The starting design is an antibody Fv directed at NGG1p interacting factor NIF3 from Cysteiniphilum. Its heavy chain rests mainly against target helices, while light CDR-L1 reaches across neighbouring loops and strands. All structures and outcomes described here are computed predictions, not laboratory measurements.

Target sequence, possibly a single domain: MHQIYVYVPESHKEAVKDALFEIGIGEFGGYSHCCWETQGTGQFKPLDGSHPVVGAVGSIHHEPEYKLEFLCDCETKLKKILTALKSSHPYETPAYGVIKLESY

Starting design: VH: EVKLVESGGGLVQPGGSLTLSCATSGFSFSSREMYWVRQTPEKRLEWVAYISSSGDEKYYSDAVKGRFTISRDNAKNTLFLQMSRLKSEDTAVYYCARLNGVFMDYWGQGTSVTVSS VL: DVVMTQTPLSLPVSLGDQASISCRSSQSLPDPRMTGLRHWYLQKPGQSPKLLIYKVSNRASGVPDRFSGSGSGTDFTLKISRVEAEDLGVYFCSQSVELGRTTFGGGTKLEIK

Residues are numbered sequentially along each chain, not by an antibody scheme. Heavy CDR-H1 faces target D18 and E22, CDR-H3 meets target H12, S87 and P90, and the light chain gathers around target P90 and Y91. This design is the first template, the best so far, against which replacements are compared.

Round 1 changes S to R at heavy position 28, S to K at heavy 31 and K to W at light 55. With these replacements, predicted binding weakens. No reliable pose emerges. Both serines lie by target E22, while light K55 in CDR-L2 hydrogen-bonds to the backbone of target K86, H89 and Y91. Tryptophan is unlikely to reproduce those bonds, though no single replacement can be blamed.

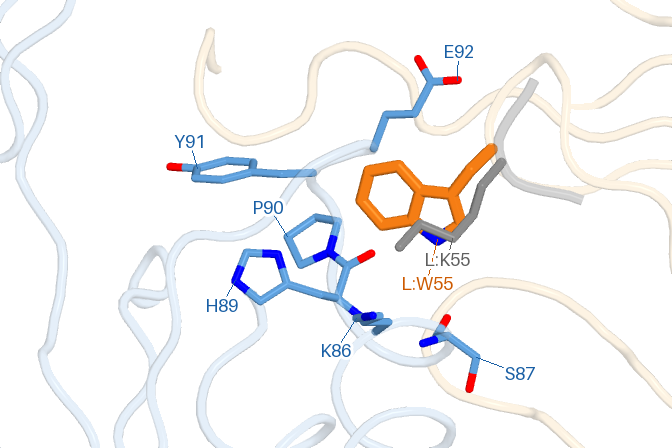
Light K55W laid onto the earlier pose near target K86, H89 and Y91, with the old side chain gray, the new one orange and target residues blue. In every panel, a dashed line is a polar contact in that particular model; the discussion ignores those that don't recur across predictions.

Round 2 changes F to I at heavy position 103 and R to N at light 33. For this variant, the interface is predicted to bind worse. Its placement is uncertain. Heavy F103 lies against target S87. Light R33 rests on target F44 and Y91, hydrogen-bonds to Y91 and forms a salt bridge with E65, which short, neutral asparagine cannot do.

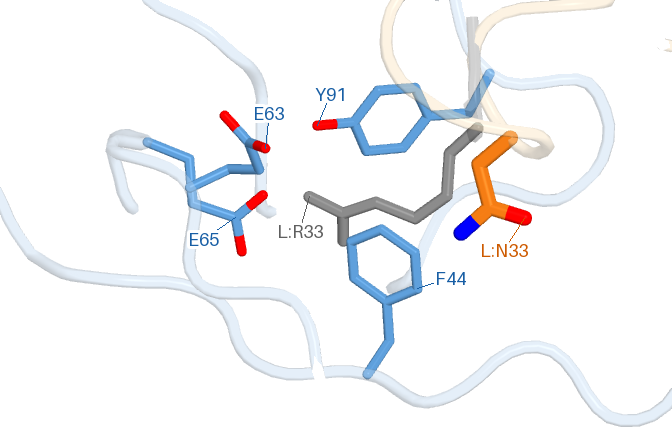
Light R33N laid onto the earlier pose near target F44, E65 and Y91.

Round 3 changes R to F at light position 33, L to I at light 37 and K to S at light 55. As far as predicted binding goes, the combination is detrimental. The variant has no dependable pose. It removes two positive charges with polar partners and reshapes the side chain touching target P90, and any of these may matter.

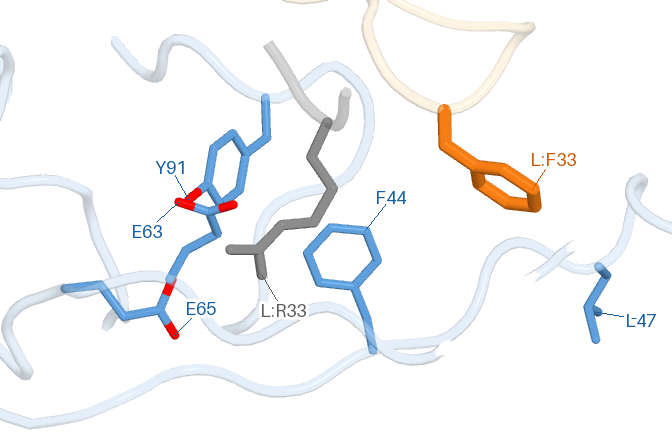
Light R33F laid onto the earlier pose near target F44, E65 and Y91.

Round 4 changes R to W at light position 33. The replacement compromises predicted affinity for the target. No convincing pose is found. Tryptophan could in principle stack against target F44 and Y91 but cannot pair with the charge of E65, suggesting that aromatic bulk is no substitute for arginine.

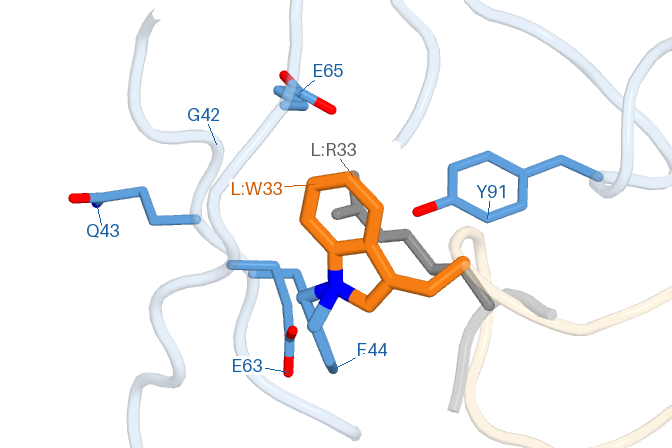
Light R33W near target F44, E65 and Y91.

Round 5 changes N to R at heavy position 100 and R to G at light 33. The variant's predicted affinity is lower than the template's. Its pose is unresolved. Glycine strips away the side chain that bridges to target E65, and arginine may be too long to keep the hydrogen bond from heavy N100 to target S87.

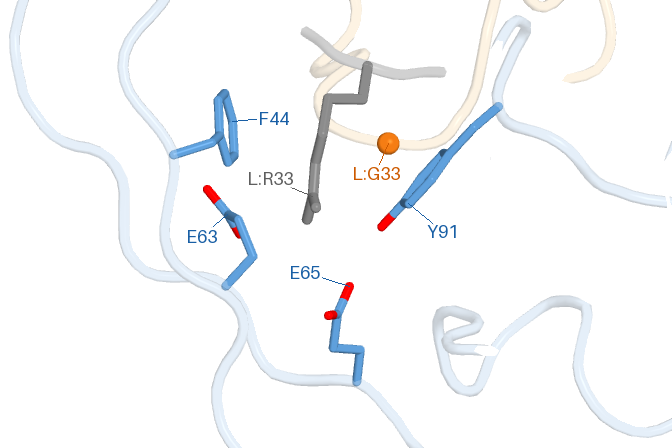
Light R33G laid onto the earlier pose near target F44, E65 and Y91.

Round 6 changes S to R at heavy position 31. With this replacement, predicted binding weakens. The variant cannot be placed with confidence. Serine touches target E22, so a positive charge looks attractive, but heavy R32 already pairs with that glutamate and a second arginine may crowd it.

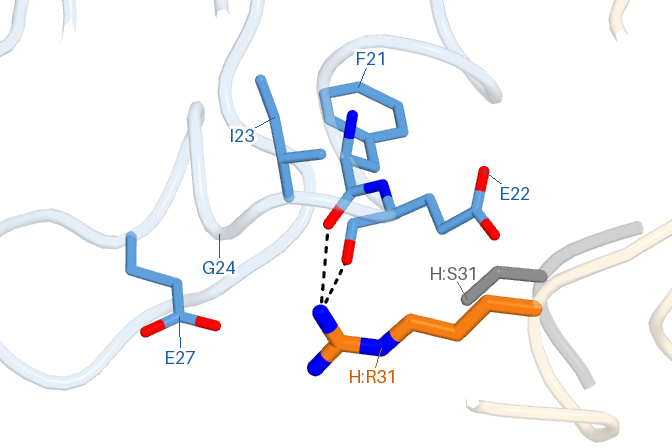
Heavy S31R near target F21, E22 and E27.

Round 7 changes S to T at heavy position 31, G to D at heavy 101 and D to I at light 31. For this variant, the modelled interface binds worse. No trustworthy pose results. Heavy G101 grazes target A15 and S88, perhaps leaving little room for aspartate. Isoleucine removes the like-charge pairing of light D31 with target E63, but also its hydrogen bond to target Y91.

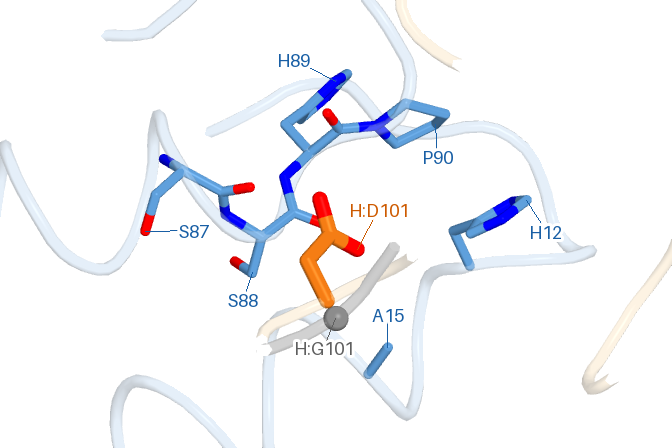
Heavy G101D laid onto the earlier pose near target H12, A15 and S88.

Round 8 changes N to S at heavy position 100, P to H at light 32 and K to M at light 55. For predicted binding, the set is detrimental. The pose is again uncertain. The original residues touch target S87, F44 and H61, among others. Methionine has roughly lysine's length but no amino group to offer the target backbone, one plausible cost of several.

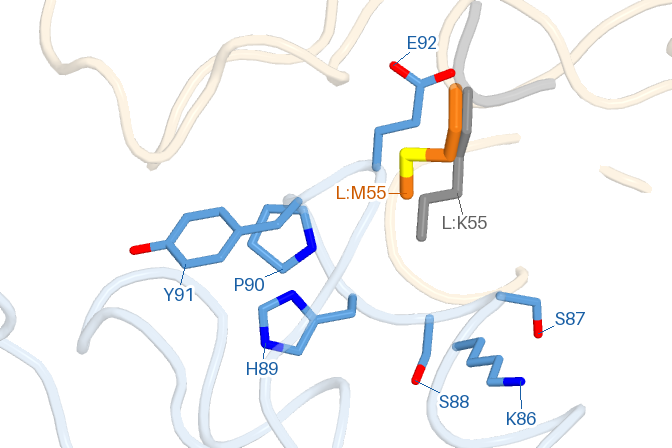
Light K55M laid onto the earlier pose near target K86, H89 and Y91.

Round 9 changes L to Y at light position 37 and E to P at light 98. The pair compromises computed affinity. No firm pose is obtained. Tyrosine may be too large for leucine's place against target P90. Light E98 has no lasting target contact, but proline could distort CDR-L3.

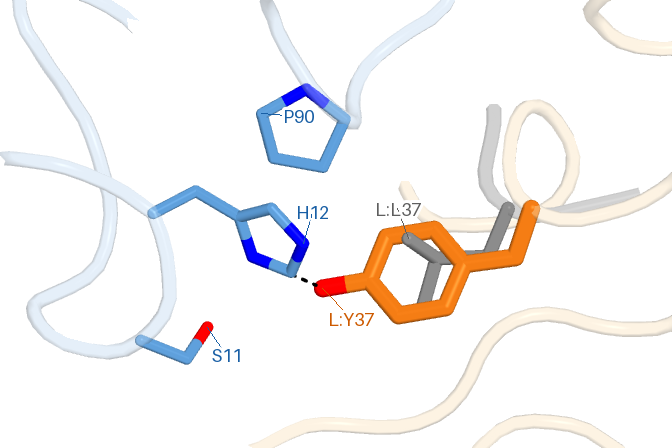
Light L37Y near target S11, H12 and P90.

Round 10 changes S to D at heavy position 31, E to Q at heavy 33 and P to S at light 32. Predicted affinity is higher than the template's. Heavy E33 sat against the like charge of target D18, whereas glutamine hydrogen-bonds to it and touches target A15. Heavy D31 stays against target E22 and adds a hydrogen bond to target H33, despite lying near D18. Light 32 shifts from target F44 and H61 to P52.

Elsewhere, heavy N100 switches to the backbone of target S87 and heavy G101 bonds to target H12, while light D31 loses its bond to target Y91. Relief of repulsion is a plausible contributor, though not isolated. All three replacements enter the template.

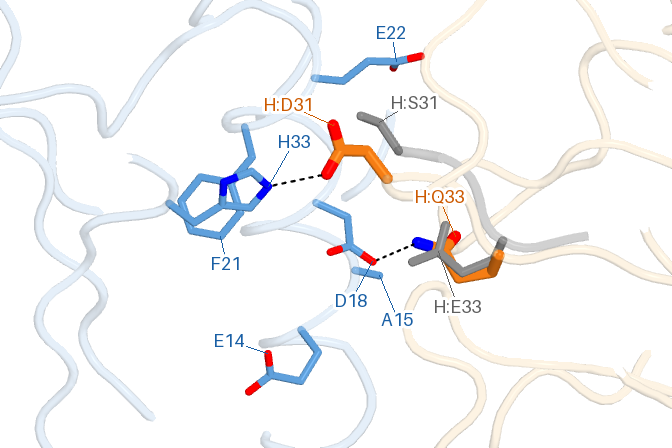
Heavy S31D and E33Q near target A15, D18, E22 and H33.

Round 11 changes R to W at light position 33 in the updated template. With this replacement, predicted binding weakens sharply. No credible pose remains. Here arginine keeps its contacts with target F44, E65 and Y91 and adds a backbone hydrogen bond to E92, so the interface apparently still depends on it.

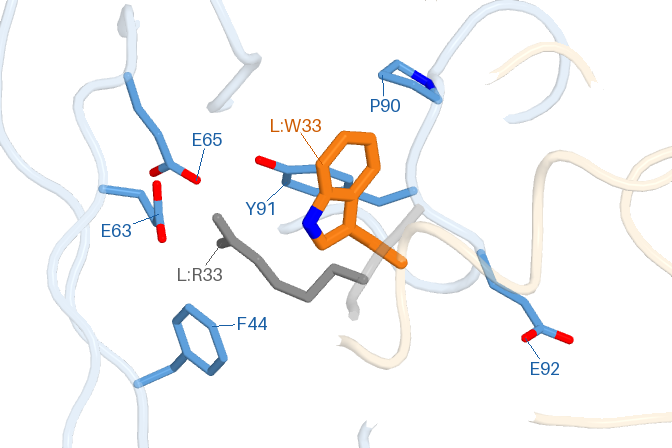
Light R33W laid onto the earlier pose near target F44, E65, Y91 and E92.

Round 12 changes P to A at light position 30 and G to S at light 36. For this variant, the interface is predicted to bind better. Alanine touches target V53, where proline had no stable partner. Glycine only skimmed target P90 and E92, while serine sits against E92 and hydrogen-bonds to its backbone. These gains seem to outweigh the lost bonds from light T35 to target E92 and heavy G101 to target H12. Both replacements are kept.

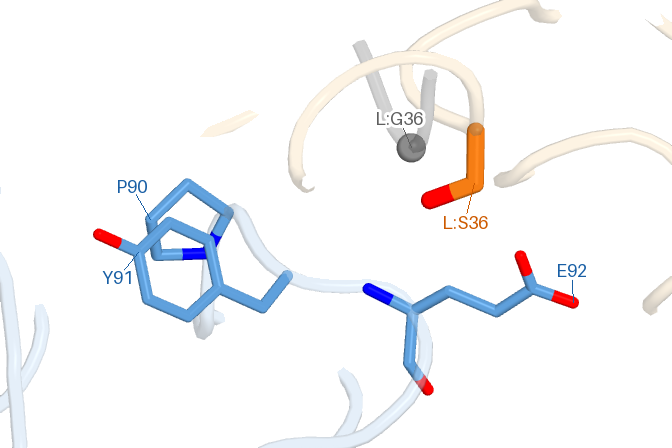
Light G36S near target P90, Y91 and E92.

Round 13 changes F to V at heavy position 27, S to L at heavy 53 and S to G at light 32. As far as predicted binding goes, the combination is strongly detrimental. It yields no reliable pose. Heavy F27 and light S32 only brush the target, though they may support loop shape. The clearest chemical loss is the hydroxyl of heavy S53 in CDR-H2, which hydrogen-bonds to target D18.

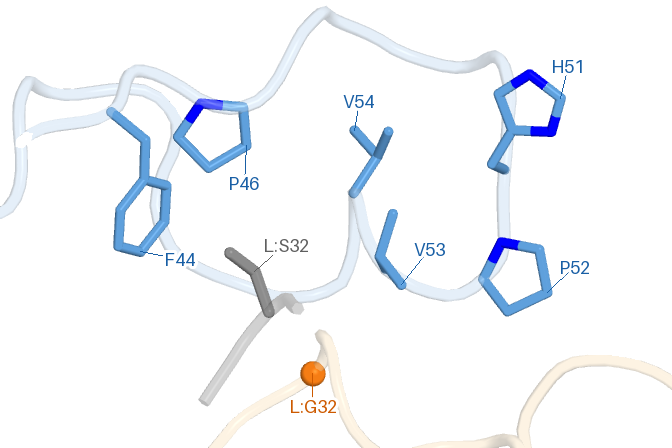
Light S32G near target H51, P52 and V53.

Round 14 changes S to R at heavy position 54. The replacement boosts predicted affinity. Neither residue holds a steady target contact, although heavy N100 newly touches target S88. Longer-range attraction to target E14 and D18 is possible, but direct contacts do not explain the gain. Heavy R54 joins the template.

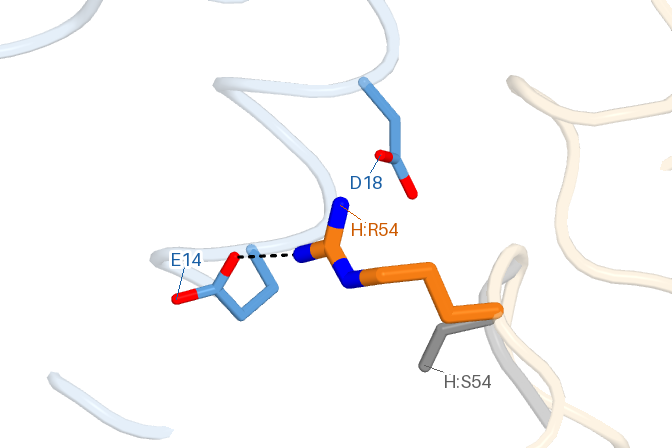
Heavy S54R near target E14 and D18.

Round 15 changes S to P at light position 32, restoring the starting residue. Predicted affinity is about the same as the template's. Proline lies against target F44 and P52, where serine now has no persistent contact, yet this brings no evident advantage. Serine stays, and heavy D31 and Q33 become the likelier sources of the round 10 gain.

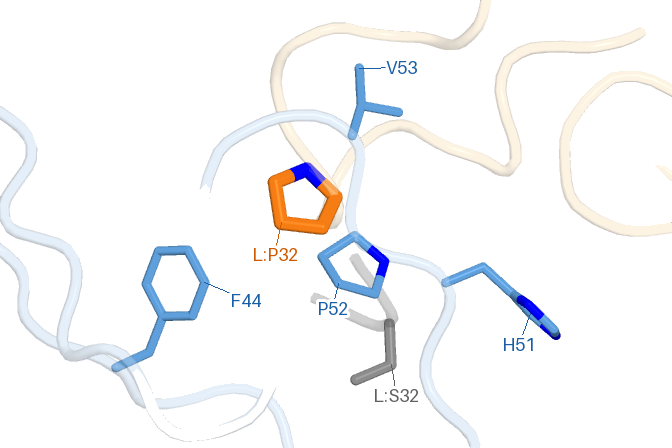
Light S32P near target F44 and P52, with the old binder laid onto the new pose.

Round 16 changes S to N at heavy position 28, D to G at heavy 31 and L to R at light 99. With these replacements, predicted binding weakens greatly. Heavy 28 still just grazes target E22. Glycine gives up aspartate's contacts with target F21 and E22 and its hydrogen bond to H33. Light 99 moves from target H12 to S11, and heavy N100 and V102 leave target S88. The damage may be shared among these losses.

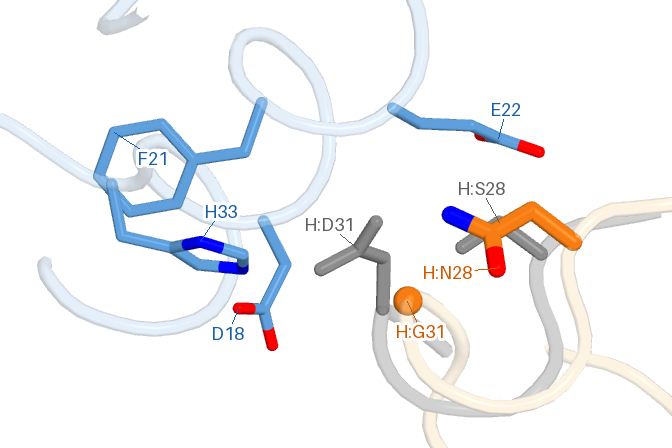
Heavy D31G and S28N near target D18, F21, E22 and H33.

Round 17 changes M to D at light position 34 and L to I at light 37. For this variant, the modelled interface binds far worse. Methionine lay against target Y91, whereas aspartate merely brushes E92, another acid. Isoleucine makes only faint contact with target P90. Nonpolar coverage of the two target rings appears important, although the replacements are not separated.

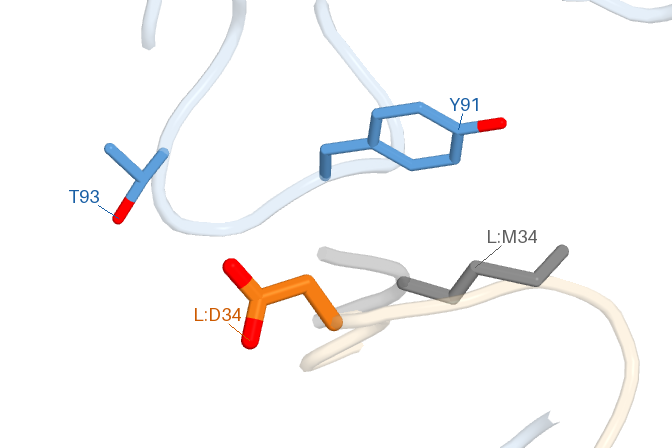
Light M34D near target Y91 and T93.

Round 18 changes L to N at heavy position 99. As far as predicted binding goes, the replacement is beneficial. Neither side chain steadily touches the target, but the backbone of heavy G101 regains its hydrogen bond to target H12. An indirect effect on CDR-H3 shape is plausible, though that bond also appears in round 17 and cannot be the whole explanation. Heavy N99 is kept.

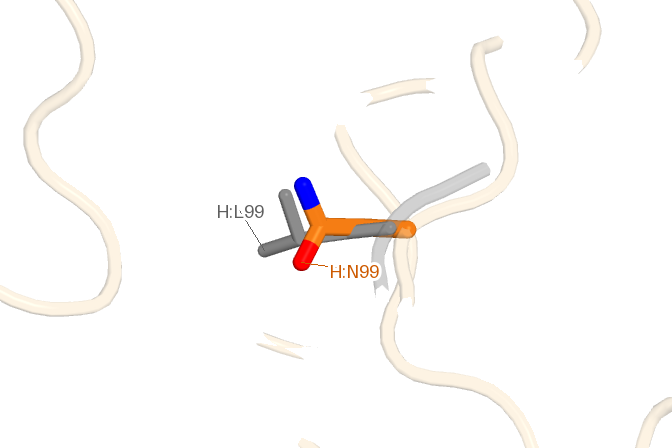
Heavy L99N, with no target residue close enough to be drawn.

The round 18 variant is the best design overall, with a confidently modelled interface and far better predicted binding than the start. It carries heavy D31, Q33, R54 and N99 and light A30, S32 and S36.

Final design: VH: EVKLVESGGGLVQPGGSLTLSCATSGFSFSDRQMYWVRQTPEKRLEWVAYISSRGDEKYYSDAVKGRFTISRDNAKNTLFLQMSRLKSEDTAVYYCARNNGVFMDYWGQGTSVTVSS VL: DVVMTQTPLSLPVSLGDQASISCRSSQSLADSRMTSLRHWYLQKPGQSPKLLIYKVSNRASGVPDRFSGSGSGTDFTLKISRVEAEDLGVYFCSQSVELGRTTFGGGTKLEIK

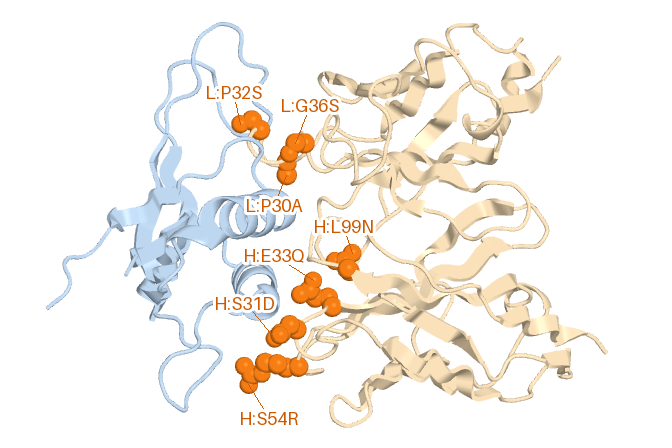
The whole final complex, with the target pale blue, the binder pale orange and side chains that differ from the start as orange spheres.

The predictions favor a light chain that surrounds the loop at target P90 and Y91. Light R33 supplies a long, positive side chain for target F44, E65 and Y91, and light K55 donates hydrogen bonds to the target backbone. Light M34 and L37 provide nonpolar cover, and a small polar residue at light 36 meets target E92. Light 32 tolerates serine or proline.

On the heavy chain, the predictions favor neutral hydrogen-bond donors at 33 and 53 for target D18, arginine at 32 for target E22, and aspartate at 31 reaching target H33. Heavy N100 to F103 hold target H12, S87 and S88, and heavy R54 and N99 appear to help without direct contact. The clearest things to avoid are tryptophan at light 33 and arginine at heavy 31. Evidence from combined replacements also argues against an acid at heavy 33 or light 34, and against giving up light K55 or L37.